The starting design was a 63-residue helical minibinder with no settled position on its target, a DUF7344 domain-containing protein from Haladaptatus.

Starting binder: SEEEIIRRIFEVFREIFGEEEFRRFIRNNGESKLVGMFASNKDARREVRRYLGRLIDEILREA

Target, possibly a single domain of the protein: MTSDELSKSSSTTRRDGDDQGTNRVSLNTLCDLLANAHRRHILLYLSERTRTTISREQLLDHLAEVSDGSHEDTHRRLAIQLQHVHLPKLADHGMLEYNETTHSISYNANSRVEKMLDVVRGVSSTKEK

Nothing was measured in a laboratory: every structure and outcome was a computed prediction. In each round, a script made substitutions in the incumbent, the best design so far.

## Round 1: positions 5 and 21

Pairing p.Ile5Phe in helix 1 with p.Glu21Asp in helix 2 left predicted binding essentially unchanged. With or without the larger hydrophobe and shorter acid, the binder could not be placed reliably, and the starting design stayed.

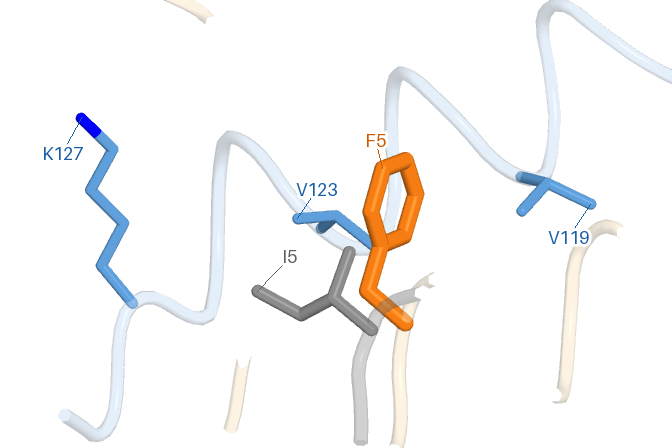
The p.Ile5Phe site, with the old side chain gray, the new one orange, and target Val119, Val123 and Lys127 blue. Here and below, any dashes link polar atoms that lie close in one sampled model; the text goes by what most predictions agree on, which may be fewer bonds.

## Round 2: position 13

With p.Phe13Gln in helix 1, the modelled interface improved, giving a new incumbent. The binder now had a defined position, with Gln13 against target Leu27 and Met116. Glutamine's slimmer, flexible side chain may have fitted beside these hydrophobes where a rigid ring could not.

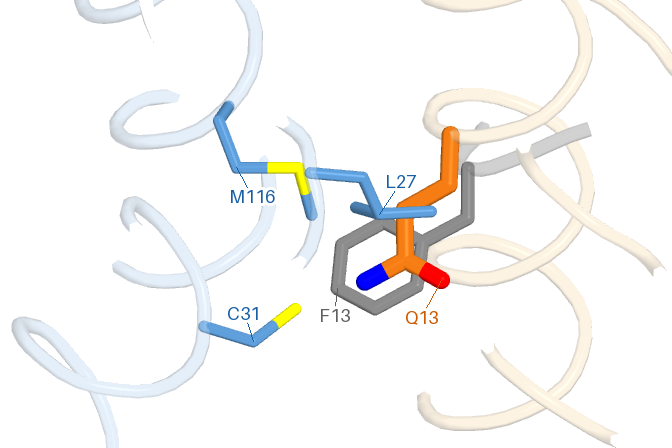
The p.Phe13Gln site with target Leu27, Cys31 and Met116.

## Round 3: positions 5, 21 and 25

Together, p.Ile5Val, p.Glu21Leu and p.Phe25Gln were predicted to diminish binding sharply. In the incumbent, Ile5 met target Val123, Glu21 hydrogen-bonded to the backbone of target Leu27, and Phe25 in helix 2 covered target Leu27, Asn28 and Cys31. The variant had no reliable placement. Leucine's side chain cannot make that hydrogen bond, but lost packing at either other site could also have been responsible.

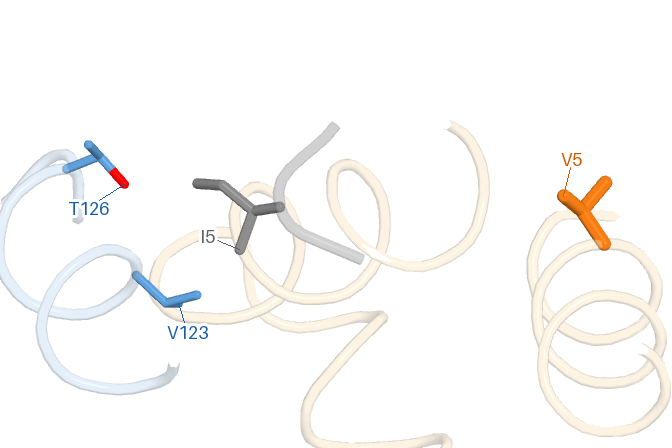
The p.Ile5Val site, overlaid on the incumbent's pose, with target Val123 and Thr126.

## Round 4: position 9

The p.Ile9Met variant was predicted to bind more tightly and became the incumbent. Ile9 in helix 1 had touched target Met116 and Val119, whereas Met9 touched only Val119, and binder Lys33 lost its packing against target Asn28. These contacts did not explain the gain, though an unbranched side chain may have fitted with less strain.

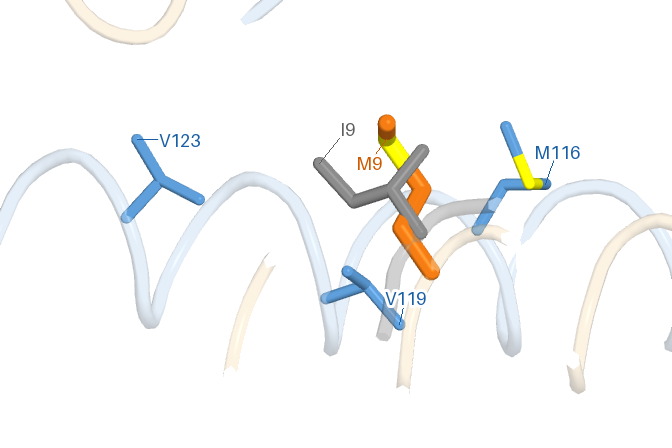
The p.Ile9Met site with target Met116, Val119 and Val123.

## Round 5: positions 22, 29 and 38

After p.Phe22His, p.Asn29Thr and p.Phe38Pro, all in helix 2, the modelled interface deteriorated severely, leaving no defined pose. Phe22 had rested on target Leu27, and Asn29 had hydrogen-bonded to target Asn28. Phe38 had no consistent partner, but proline could have distorted its helix.

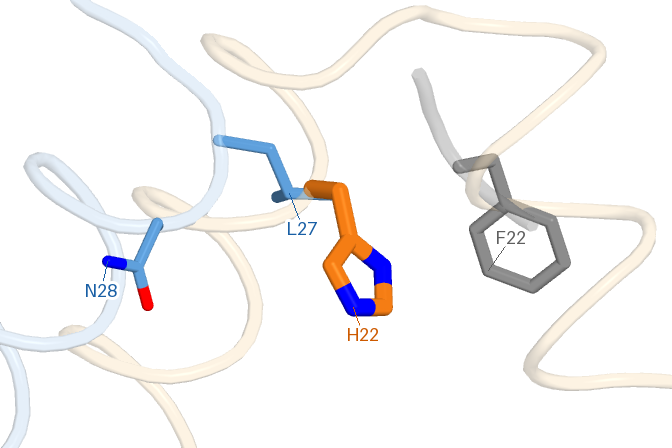
The p.Phe22His site, overlaid on the incumbent's pose, with target Leu27 and Asn28.

## Round 6: position 33

On its own, p.Lys33Asn was predicted to diminish binding. From helix 2, lysine had grazed target Asn28, Cys31 and Asp32, while asparagine made no lasting contact. Shorter reach and less aliphatic surface were plausible causes.

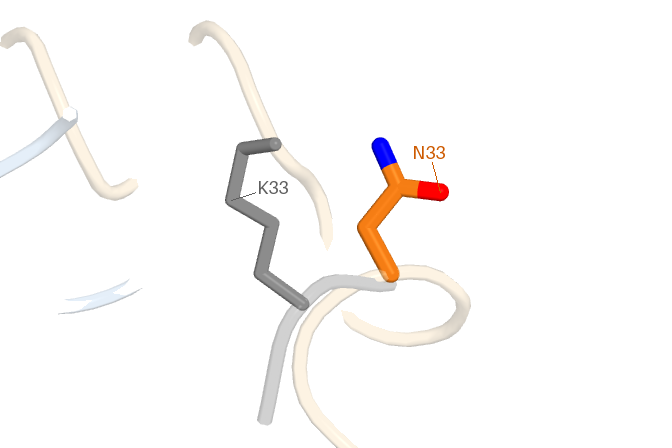
The p.Lys33Asn site, with the old binder overlaid on the new pose and no target residue close enough to draw.

## Round 7: positions 9, 13 and 25

A variant carrying p.Met9Leu, p.Gln13Glu and p.Phe25Leu was predicted to bind far more weakly and could not be docked with confidence. Glutamate put a charge where Gln13 had met target Leu27 and Met116, probably a costly one to bury. The leucines also reshaped side chains facing target Val119 and Cys31, so the cause was not isolated.

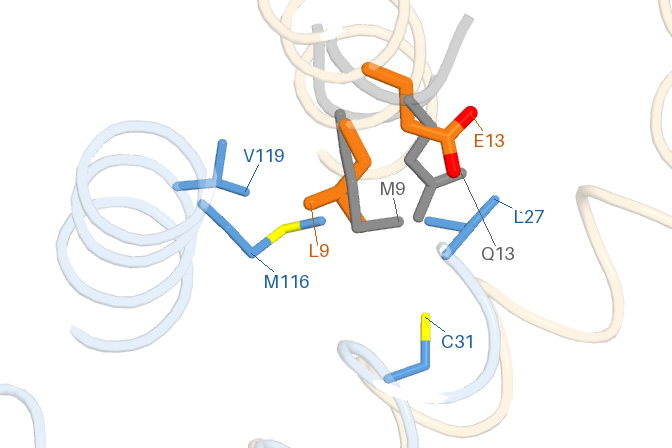
The p.Met9Leu and p.Gln13Glu sites with target Leu27, Cys31, Met116 and Val119.

## Round 8: positions 17, 21 and 36

Combining p.Phe17Glu, p.Glu21Met and p.Gly36Leu made the modelled interface deteriorate greatly, and the pose became uncertain. Phe17 in helix 1 had lain against target Ser26, Leu27 and Leu30, a largely nonpolar patch unlikely to suit a carboxylate. Methionine removed the group that hydrogen-bonded to target Leu27, while Gly36 in helix 2 had no stable contact to lose.

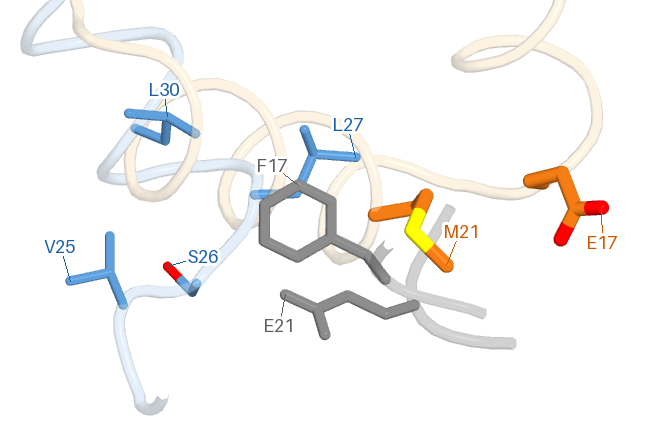
The p.Phe17Glu and p.Glu21Met sites, overlaid on the incumbent's pose, with target Val25, Ser26, Leu27 and Leu30.

## Round 9: position 16

The single substitution p.Ile16Phe was predicted to diminish binding steeply. Ile16 in helix 1 had leaned on target Arg112 and Lys115, whose long side chains offer aliphatic surface. Phenylalanine left the binder without a clear position, suggesting too little room for a ring.

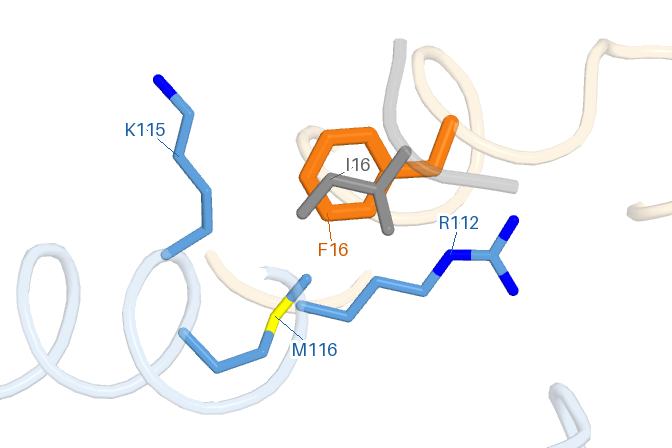
The p.Ile16Phe site with target Arg112, Lys115 and Met116.

## Round 10: positions 15, 17 and 22

With p.Glu15Tyr, p.Phe17Asn and p.Phe22Gln, the binder was predicted to bind much more weakly, and no dependable pose emerged. Glu15 had made no regular contact, but both phenylalanines had touched target Leu27. Making both polar plausibly stripped away hydrophobic cover there.

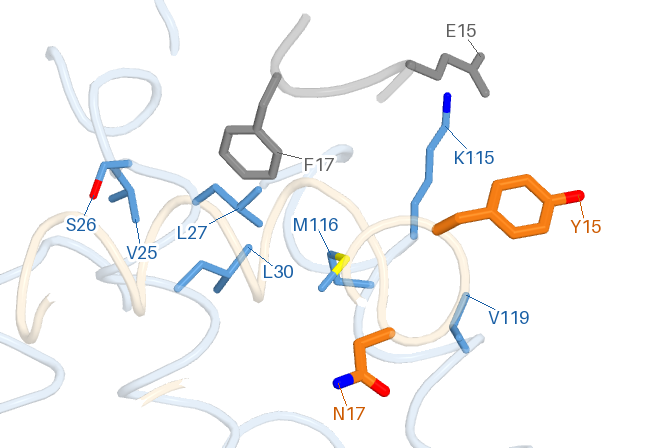
The p.Phe17Asn and p.Glu15Tyr sites, overlaid on the incumbent's pose, with target residues including Leu27, Leu30, Lys115 and Met116.

## Round 11: position 17

Under p.Phe17Asn alone, the modelled interface deteriorated. Packing against target Ser26, Leu27 and Leu30 gave way to a hydrogen bond with target Arg112, and the binder shifted. Its Glu2 gained a salt bridge to target Arg40, Met9 moved from target Val119 to Leu34, and Glu21 lost its hydrogen bond to target Leu27. The new contacts apparently could not replace the old. The smaller penalty suggested that the other substitutions in round 10 had added harm.

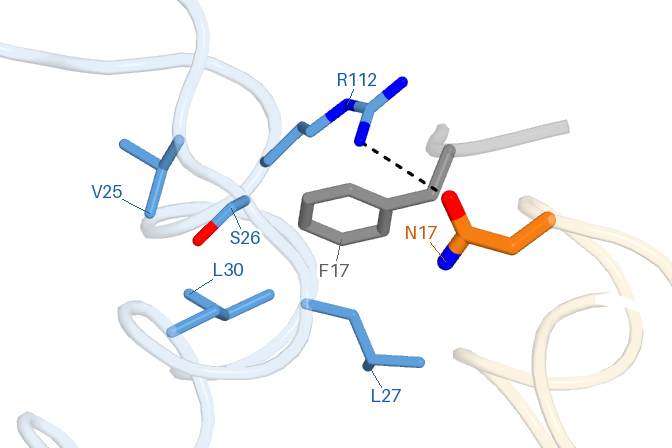
The p.Phe17Asn site with target Ser26, Leu27, Leu30 and Arg112.

## Round 12: positions 9 and 12

The pair p.Met9Trp and p.Val12Leu was predicted to diminish binding heavily, with no trustworthy placement. Both original helix 1 residues had met target Val119, and Val12 had also touched target Lys115. Enlarging both probably overfilled a close-fitting surface.

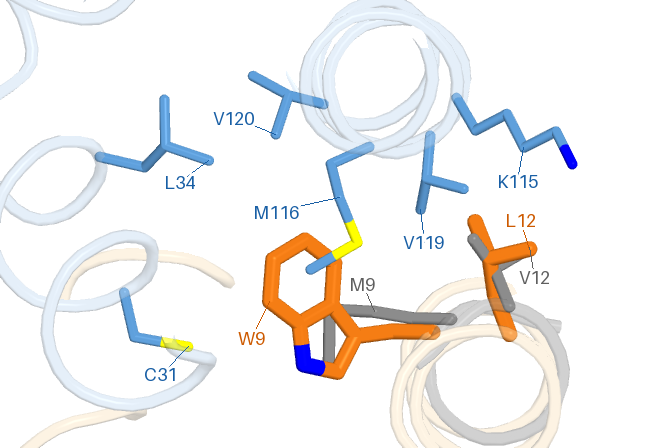
The p.Met9Trp and p.Val12Leu sites with target residues including Leu34, Lys115, Met116 and Val119.

## Round 13: position 34

The p.Leu34Val variant was predicted to bind far more weakly and lost its defined pose. Binder Leu34 had only brushed target Cys31, too little to explain this. A beta-branched residue may have destabilized helix 2 or the binder's own core.

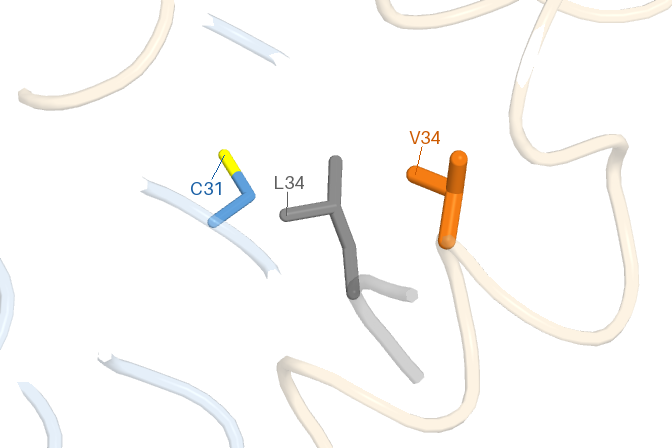
The p.Leu34Val site, overlaid on the incumbent's pose, with target Cys31.

## Round 14: positions 21 and 38

With p.Glu21Lys and p.Phe38Leu, the modelled interface deteriorated sharply. Lys21 only skimmed target Leu27 and lacked glutamate's hydrogen bond to its backbone, as expected if that bond needed an acceptor. The binder shifted, Leu38 reached target Cys31, and binder Met37 left target Leu34. As in round 11, a salt bridge from Glu2 to target Arg40 accompanied a poorer arrangement.

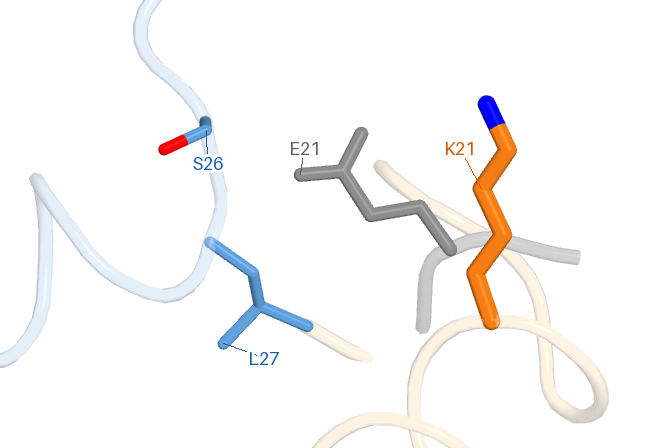
The p.Glu21Lys site with target Ser26 and Leu27.

## Round 15: position 15

Introducing p.Glu15Trp in helix 1 was predicted to diminish binding greatly and left the placement unresolved. Glu15 had no persistent target partner, so the contacts offered no explanation.

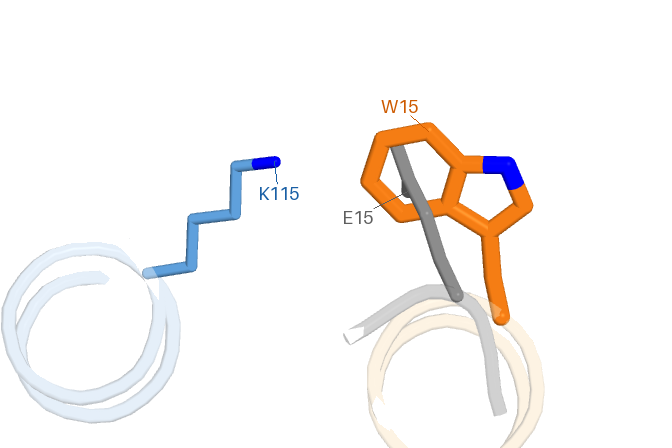
The p.Glu15Trp site with target Lys115.

## Round 16: positions 5 and 37

Together, p.Ile5Leu and p.Met37Ile were predicted to boost binding, and both were carried forward. Leu5 kept the contact with target Val123 and added Val119, while binder Val12 exchanged target Val119 for Met116. In helix 2, Ile37 spanned target Cys31, Leu34 and Ala35, where methionine had met only Leu34. Either substitution, or both, could have improved the hydrophobic fit.

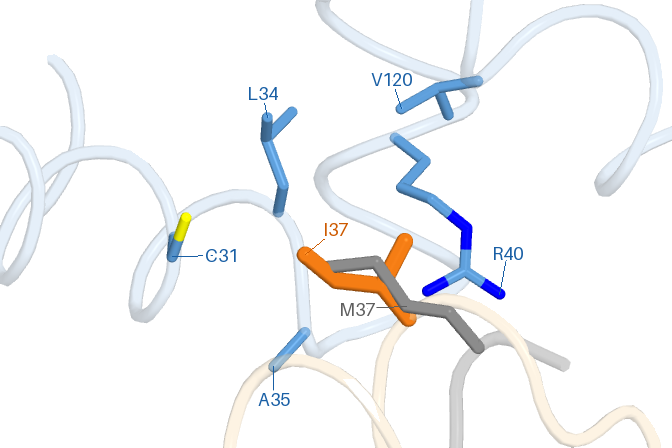
The p.Met37Ile site with target residues including Cys31, Leu34 and Ala35.

## Round 17: positions 38 and 41

Carrying p.Phe38Val and p.Asn41Tyr, the binder was predicted to bind more weakly. In the new incumbent, Phe38 lay against target Val119 and Val123, whereas valine scarcely reached Val123. Loop position 41 made no sustained contact either way, so losing the ring was the likelier, though unproven, cause.

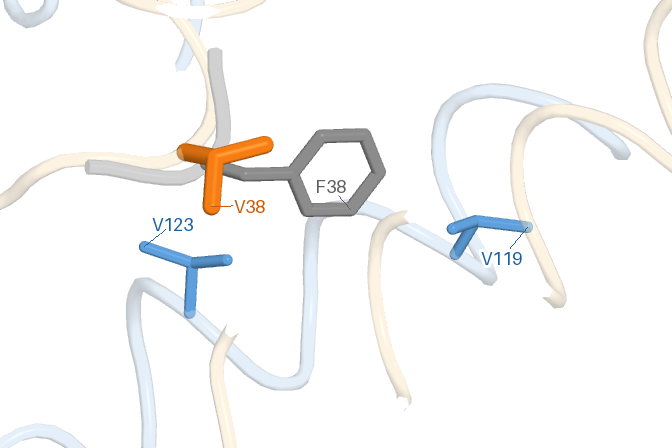
The p.Phe38Val site with target Val119 and Val123.

## Round 18: positions 22, 25 and 40

Following p.Phe22Tyr, p.Phe25Gln and p.Ser40Tyr, the modelled interface deteriorated drastically and no clear pose remained. Phe22 had been in marginal contact with target Leu27, and loop residue Ser40 had met target Lys127. Removing Phe25 from target Leu27, Asn28 and Cys31 was a plausible cause, as in round 3, but again was not isolated.

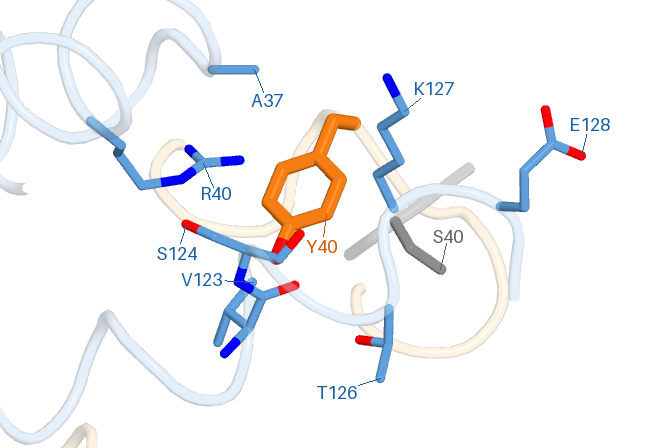
The p.Ser40Tyr site, overlaid on the incumbent's pose, with target residues including Arg40, Val123 and Lys127.

## Round 19: positions 16, 33 and 43

The variant with p.Ile16Val, p.Lys33Leu and p.Asp43Tyr was predicted to bind more tightly and became the incumbent. The smaller Val16 still met target Arg112 and Lys115. Leu33 kept lysine's packing against target Cys31 and Asp32 but not Asn28, suggesting that a positive charge was dispensable there. Loop position 43 had no regular partner before or after. The contacts did not reveal which substitution helped.

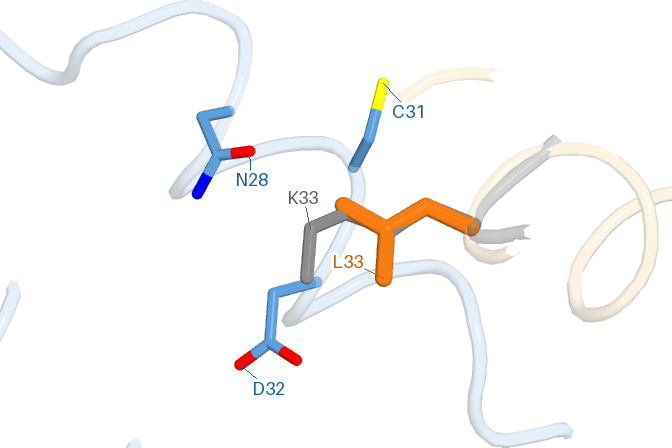
The p.Lys33Leu site with target Asn28, Cys31 and Asp32.

## The resulting design

The round 19 variant was the best overall, with a confidently modelled interface, and was predicted to bind far more tightly than the start. It carried p.Ile5Leu, p.Ile9Met, p.Phe13Gln, p.Ile16Val, p.Lys33Leu, p.Met37Ile and p.Asp43Tyr.

Final binder: SEEELIRRMFEVQREVFGEEEFRRFIRNNGESLLVGIFASNKYARREVRRYLGRLIDEILREA

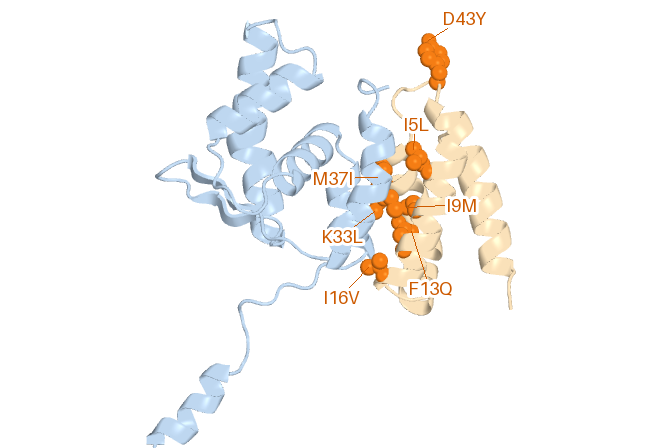
The final complex, with the target pale blue, the binder pale orange and side chains that differ from the start as orange spheres.

## What this target wants

The predictions favored closely sized, mostly nonpolar side chains against two helical stretches of the target, Leu27 to Ala35 and Arg112 to Val123. On binder helix 1, that meant aliphatic Leu5, Met9 and Val12 over target Met116, Val119 and Val123, with neutral Gln13 and aromatic Phe17 bridging target Leu27 and Met116. Position 16 suited valine or isoleucine.

On helix 2, they favored Glu21 hydrogen-bonding to the backbone of target Leu27, Phe25 over target Leu27, Asn28 and Cys31, aliphatic residues at 33 and 37 around target Cys31, and Phe38 against target Val119 and Val123. The backbone of binder Gly36 also hydrogen-bonded to target Arg40 in the final model. Support for Glu21 and Phe25 came only from contacts and combined substitutions.

Single substitutions argued against tryptophan at binder position 15, phenylalanine at 13 or 16, asparagine at 17 or 33, and valine at 34. Combinations also cast doubt on a charge at 13 and extra bulk at 9 and 12. Positions 15 and 34 showed that even a residue with little or no target contact could be costly to change in the models.